The starting design is a 90-residue helical minibinder that lies against a co-chaperone DjlA N-terminal domain-containing protein from unclassified Bacteroidota.

Target: MANKINFKTGLLYLYWLMSGADGQKNFDPEDPEWKTMRMMREHEEISDRDFDSFINLDLGTPDEQLEKVVSSLNNATHAQKVRSLAWMDLVMIADGNIHSKEHELYTKVRQRFNLEEDEIKKDRLSLPSI

Starting design: SEVQRLLIILFVMKILAVAGTRRFQNRVKGILNRIAELVNEAEAAQAAGDEERTEELKAQIYALIRQFEAERAAYLARMAATGGSDDDDQ

The predicted pose of the binder on its target:
Amino acid sequence: MANKINFKTGLLYLYWLMSGADGQKNFDPEDPEWKTMRMMREHEEISDRDFDSFINLDLGTPDEQLEKVVSSLNNATHAQKVRSLAWMDLVMIADGNIHSKEHELYTKVRQRFNLEEDEIKKDRLSLPSI
Amino acid sequence: SEVQRLLIILFVMKILAVAGTRRFQNRVKGILNRIAELVNEAEAAQAAGDEERTEELKAQIYALIRQFEAERAAYLARMAATGGSDDDDQ
Repeated sequence: MANKINFKTGLLYLYWLMSGADGQKNFDPEDPEWKTMRMMREHEEISDRDFDSFINLDLGTPDEQLEKVVSSLNNATHAQKVRSLAWMDLVMIADGNIHSKEHELYTKVRQRFNLEEDEIKKDRLSLPSI
Repeated sequence: SEVQRLLIILFVMKILAVAGTRRFQNRVKGILNRIAELVNEAEAAQAAGDEERTEELKAQIYALIRQFEAERAAYLARMAATGGSDDDDQ
């Protein structure tokens, strides 16, 4: 059952969806997206236990994963929901590309959490920057 | 699916690698790249219905995952023994 995930595990899943499941690419630790991931892990104190929880989640098929993640995070605090979008926004900024699928994912999550762009941008400015 | 799970595991291993020192990153880069190649081949074999090839590739991938785990365990032991120094530039 993939309906009850903690906030940190949910962040990992949203980032997974944002990356487009493109794990086939060669590992490049200088890639801005991976540097942003390092910042997120450090800032949010994501532990090995959180990674184990993430790996063991069964959120269903790829088509089902966004809805299950959003539904599971519906009980997150307002601040946590804003923070989730702030990290997604930083990922999009860091790679310097406007990928329509990343923007669509961001917009869907923002709308499901009923968040405004201004509050997300404000929280983003409080995070480690490039 | 099990291929999806391997992709998730690879994603996590990349996160763990990027959090480490440059020396650790360099030690595991080849392992991670080889896993990515094999996962691509496993996806193709699975799509073609070649079950035997798919299982052979999964076995090779799990062997490489164990190698990554061993490298990380050694890295963490060195960090603990040296108070956080791995003699790498960050």

The binder's first helix lays I8, F11, V12 and I15 on a hydrophobic surface that includes target W16, W34, F51, F54 and I55, and ends near target R38 and R41. Its second helix follows the target loop from Q24 to E30. All structures and outcomes here are computed predictions, untested by experiment.

Binder K14 hydrogen-bonds to the backbone of target G23 and K25 and rests on F27 and W34, while binder R72 pairs with target D48 near R41. Does K14M/R72Y damage the interface?

Result: No, binding is predicted to hold, and the starting design remains the parent sequence. Methionine keeps the aromatic contacts without the hydrogen bonds, and tyrosine finds no steady partner, so those polar links appear dispensable.

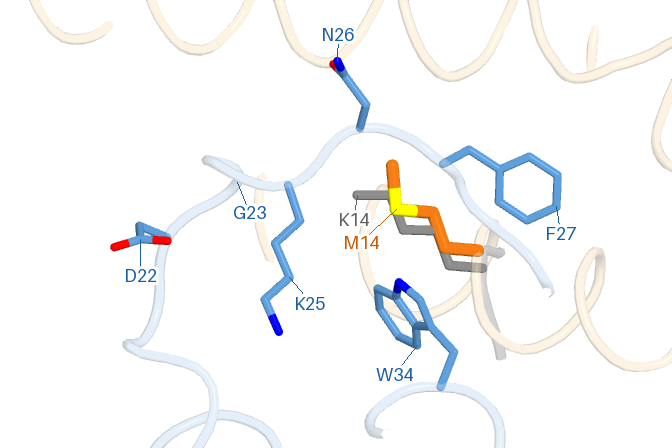
K14M beside target G23, K25, F27 and W34, with the old side chain gray, the new one orange and target residues blue. Only one of the repeated predictions is pictured each time, with dashes for its possible hydrogen bonds; only those that persist from model to model count as bonds in the text.

Binder V12 sits against target F51, F54 and I55, and binder E43 grazes target Q24. What is the impact of V12W/E43L on binding strength?

Result: Predicted binding strength decreases. Tryptophan reaches target L12, R41, D48 and F51, while the leucine makes no lasting contact. Binder I15 and L16 both lose target F51, suggesting that the large ring crowds its neighbors.

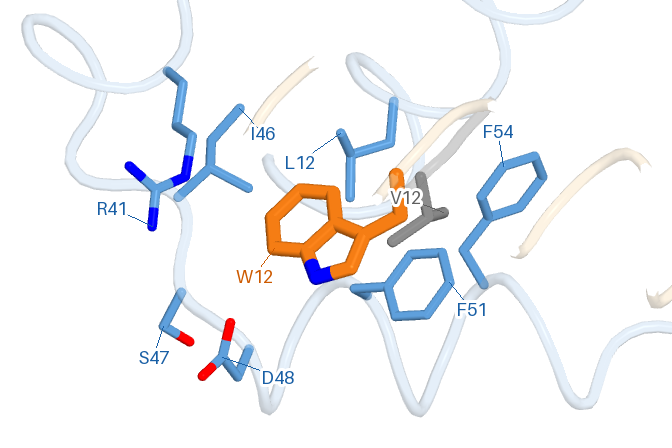
V12W among target L12, R41, D48, F51 and F54.

Binder R22 forms a salt bridge with target E30, and binder Q25 leans on target P29. If we swap in R22H/Q25I, does the binder hold on any differently?

Result: Not really; the modelled hold is about the same, and the parent sequence stays. Histidine only brushes target E30 and isoleucine keeps P29, so the salt bridge probably contributes little.

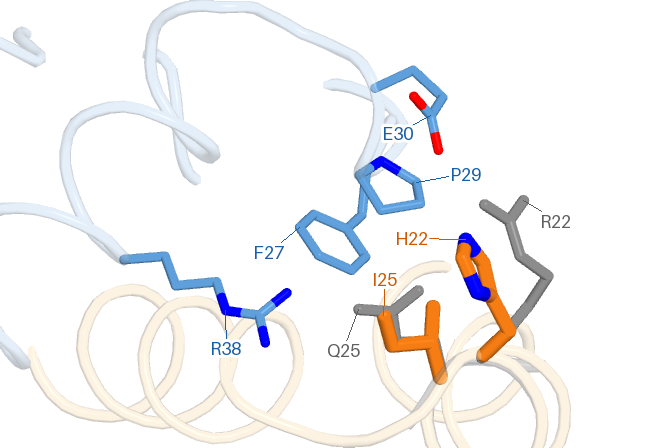
R22H and Q25I near target F27, P29 and E30.

Binder L7 lies against target W16 and Q24, and binder A19 touches target R41. Would you estimate that L7S/A19E strengthens, weakens or preserves binding?

Result: It strengthens predicted binding, and this mutant becomes the parent sequence. Serine hydrogen-bonds to target W16 and Q24, while glutamate lies along target R38 and R41, forming a salt bridge with the latter. Both plausibly suit their polar partners better, though their contributions cannot be separated.

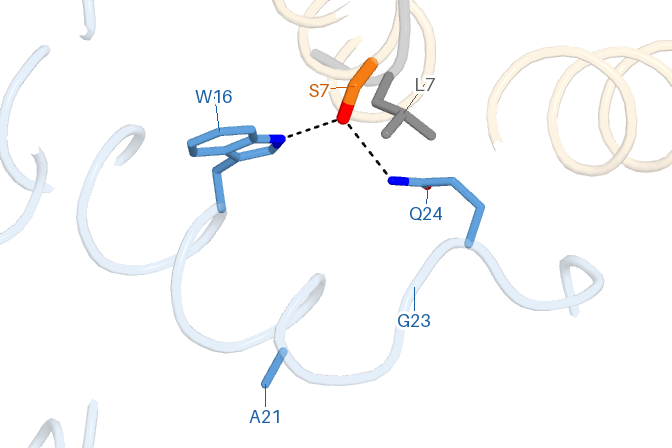
L7S beside target W16 and Q24.

Binder F11 nestles among target Y15, W16, S19, W34, M37 and F54, and binder I15 meets target W34, M37 and F51. Does F11W/I15R improve complementarity?

Result: No, computed binding is essentially unchanged, and neither edit is kept. Tryptophan adds hydrogen bonds to target S19 and E33. Arginine pairs with target D48 but approaches the positive R41, which may offset any gain.

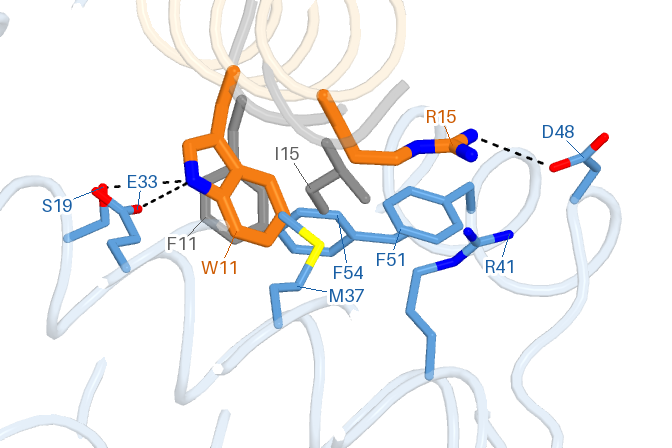
F11W and I15R with target S19, E33, R41 and D48.

Binder I8 contacts target W16, F54, I55 and L59, and binder I9 touches target I55. How would you rate I8W/I9F: helps, hurts or neutral?

Result: It hurts predicted binding. Tryptophan keeps the same partners, but phenylalanine loses target I55. The aromatic rings may fit this surface less snugly than isoleucine does.

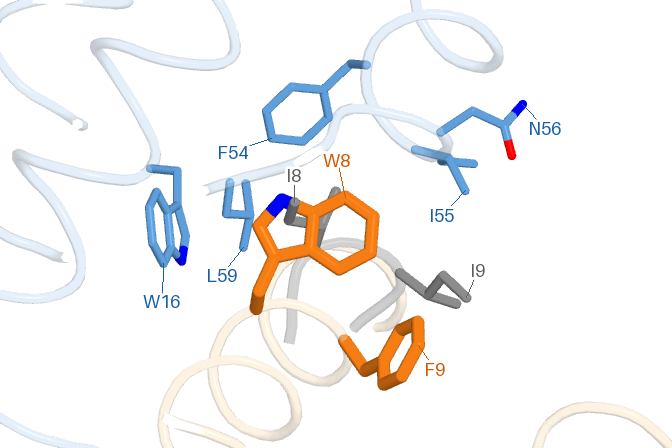
I8W and I9F near target W16, F54, I55 and L59.

Binder K14 bonds to the backbone of target K25 and lies on F27 and W34. Binder N33 touches target N26 and bonds to the backbone of F27. Does K14V/N33L damage the interface?

Result: Yes, binding is expected to suffer. Both new side chains touch target F27, but neither can hydrogen-bond to the loop. Since the mutant carrying K14M was tolerated, the likelier cost is the missing asparagine or valine's short, branched shape.

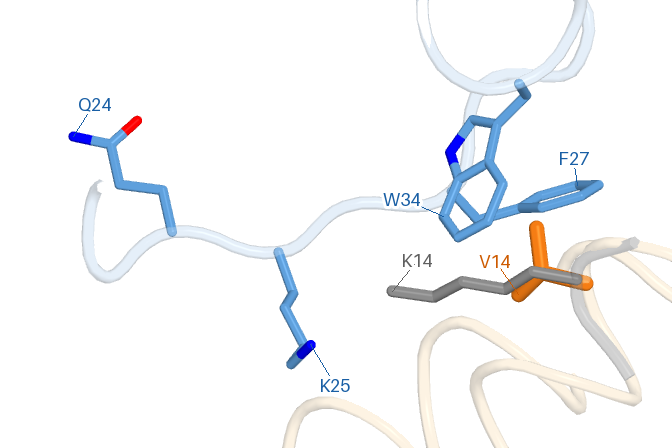
K14V beside target K25, F27 and W34.

Binder L10 rests against target Q24, and binder E19 lies along target R38 and pairs with R41. What does L10V/E19R do to binding strength?

Result: Predicted strength falls sharply. Valine hardly reaches target Q24, and arginine, despite finding target D48, puts a positive charge beside R41. Repulsion is a likely cause, though the shorter side chain at position 10 may contribute.

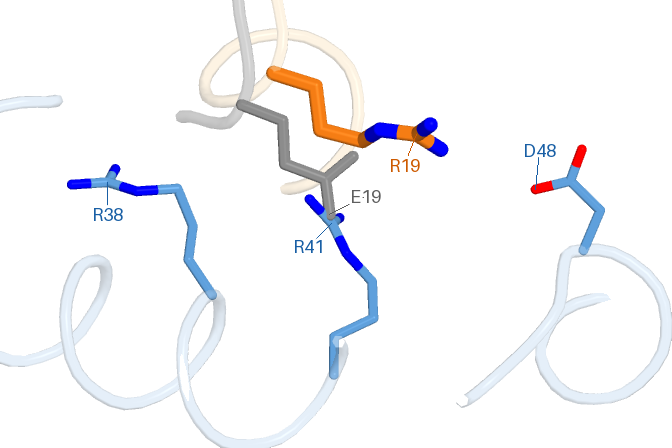
E19R with target R38, R41 and D48.

Binder R5 hydrogen-bonds to the backbone of target I55, and binder I8 sits on target W16, F54, I55 and L59. With R5L/I8L, does the binder hold on any differently?

Result: Yes, its modelled hold loosens. Binder L5 loses the hydrogen bond, L8 keeps the same partners, and V12 parts from target I55. Either the missing bond or subtly altered packing could be responsible.

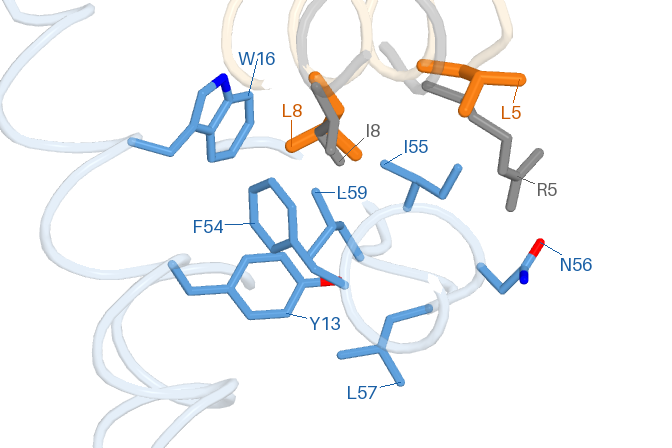
R5L and I8L near target W16, F54, I55 and N56.

Binder L10 touches target Q24, while binder F11 fills the largely aromatic pocket around target W16 and W34. By your best estimate, does L10Q/F11K strengthen, weaken or preserve binding?

Result: It greatly weakens predicted binding. Glutamine hydrogen-bonds to target Q24. Lysine bonds to target S19 and pairs with E33 but gives up Y15, M37 and F54. The new polar links probably cannot repay losing the ring and burying a charge.

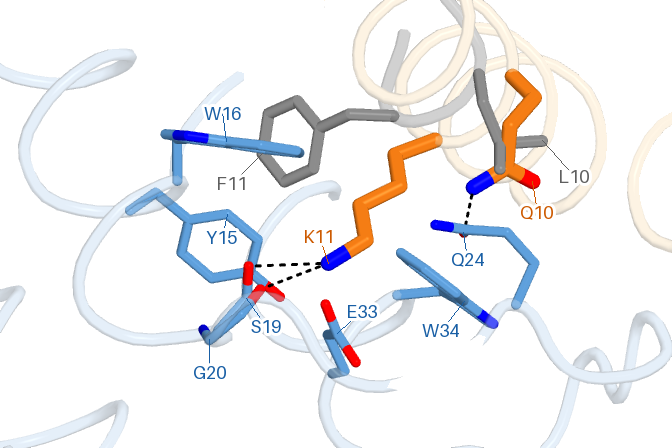
L10Q and F11K among target W16, S19, Q24, E33 and W34.

Binder F11 occupies that same pocket, and binder A36 skims target Q24 and K25. Does F11Y/A36G improve complementarity?

Result: No, predicted binding is about the same, so the parent sequence stands. Tyrosine retains all of phenylalanine's partners, and glycine still grazes target Q24. The pocket seems to accept different aromatic rings.

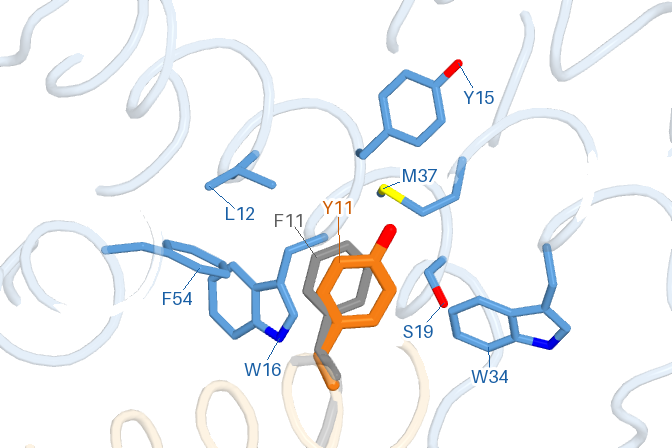
F11Y among target Y15, W16, W34, M37 and F54.

Binder S7 hydrogen-bonds to target W16 and Q24, and binder E19 pairs with target R41. Is S7E/E19D helpful, harmful or neutral?

Result: Harmful, as modelled. Glutamate at position 7 loses serine's hydrogen bonds. Aspartate forms salt bridges with target R38 and R41 but sits near the negative E42. The lost bonds, that repulsion or both may outweigh the added pairing.

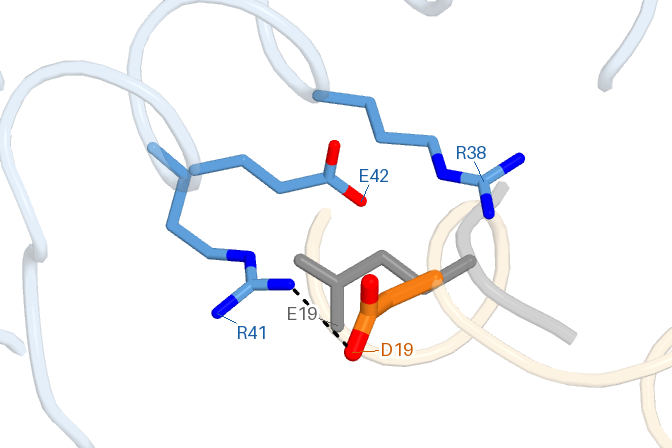
E19D beside target R38, R41 and E42.

Binder E19 lies along target R38 and R41, while binder A36 makes only glancing contact with target Q24 and K25. Does E19W/A36Q damage the interface?

Result: Yes, binding is predicted to suffer badly. Glutamine gains a hydrogen bond to target Q24, but tryptophan meets target R41 with no charge to offer. The lost salt bridge probably matters, as may the loss of contacts from binder Q4 and S7 to target W16.

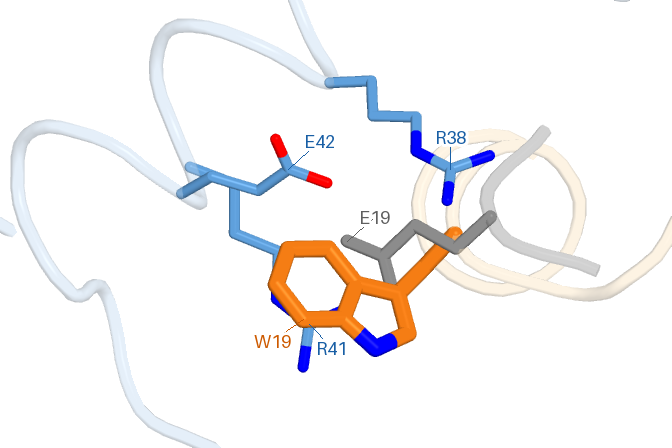
E19W beside target R38, R41 and E42.

Take the same binder positions, E19 paired with target R41 and A36 at the edge of the target loop. How does E19K/A36L affect binding strength?

Result: Computed strength drops steeply. Leucine settles against target Q24, K25 and N26, while lysine brings like charge to target R41. Every mutant that removes the acid at position 19 has fared far worse, which points to its charge, although each carries another edit.

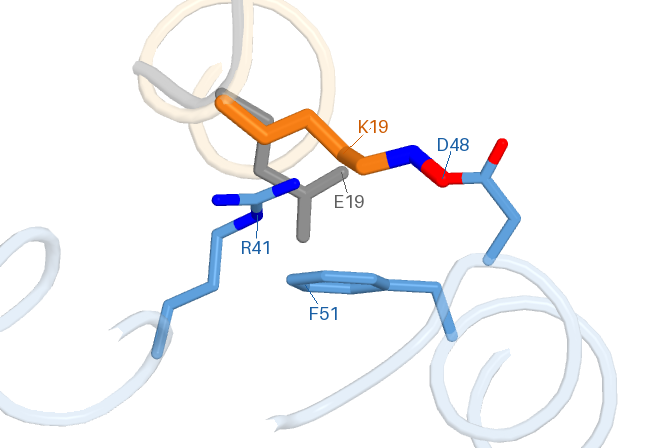
E19K near target R41, D48 and F51, with the old binder laid onto the new pose.

Binder I9 touches target I55, and binder K14 contacts target F27, W34 and the backbone of K25. If we swap in I9W/K14L, does the hold change?

Result: Yes, the binder is predicted to lose some grip. Leucine keeps the aromatic contacts without the hydrogen bond, and tryptophan has no stable partner. As with I9F, losing target I55 may matter, though leucine's shape could also play a part.

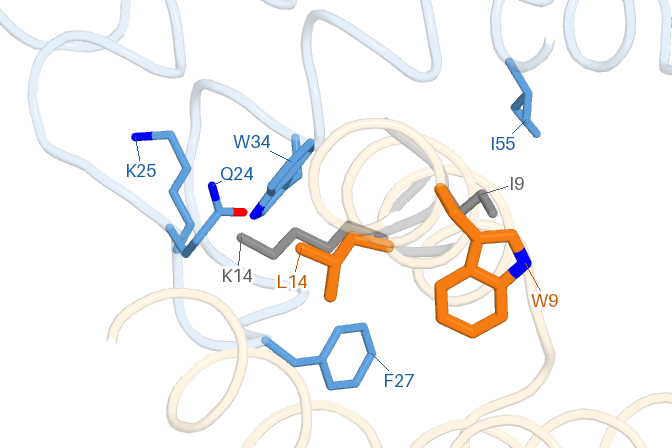
I9W and K14L with target K25, F27, W34 and I55.

Binder I8 lies on target W16, F54, I55 and L59, and binder V12 on target F51 and I55. Would you expect I8R/V12L to strengthen, weaken or preserve binding?

Result: It strengthens predicted binding, and both edits are kept. Arginine runs along target Y13, W16, F54 and I55 and hydrogen-bonds to the backbone of F54, I55 and L57, while leucine keeps valine's partners. Arginine's long stem probably preserves packing while its tip satisfies carbonyls at the end of a target helix, but leucine may share the credit.

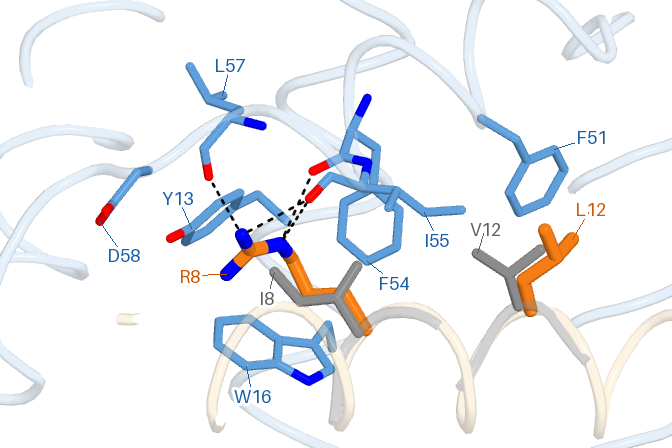
I8R and V12L among target Y13, W16, F51, F54, I55 and L57.

The best design in the series carries L7S/I8R/V12L/A19E. It ranks far above the starting design, and its interface is predicted with confidence.

Final design: SEVQRLSRILFLMKILAVEGTRRFQNRVKGILNRIAELVNEAEAAQAAGDEERTEELKAQIYALIRQFEAERAAYLARMAATGGSDDDDQ

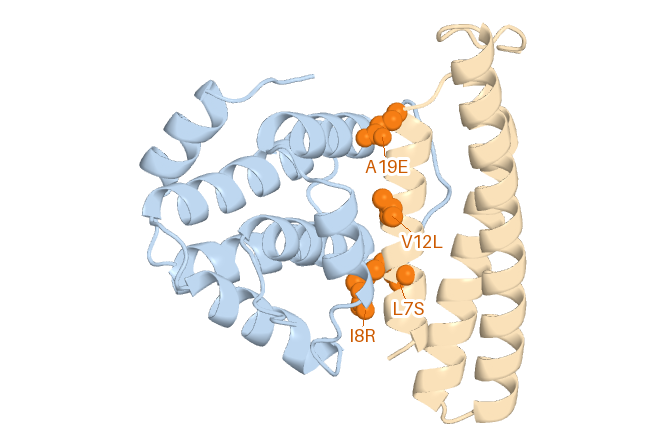
The whole final complex, with the target pale blue, the binder pale orange and side chains that differ from the start as orange spheres.

So what does this target want from a binder? The predictions favor a first helix with a hydrophobic center: an aromatic ring at position 11, and moderate aliphatic side chains at 9 and 12. Around that center they favor serine at 7 for target W16 and Q24, arginine at 8 for the backbone near target I55, and glutamate at 19 for target R41. Binder R5 and N33 seem worth keeping for their hydrogen bonds, whereas positions 15, 22, 25 and 72 tolerate the replacements tried.

The predictions most strongly disfavor mutants with lysine at 11, or with a positive charge or tryptophan at 19. They also disfavor those with bulky rings at 8, 9 or 12, or with valine or leucine at 14. Because the edits all come in pairs, each preference for a single position remains an inference.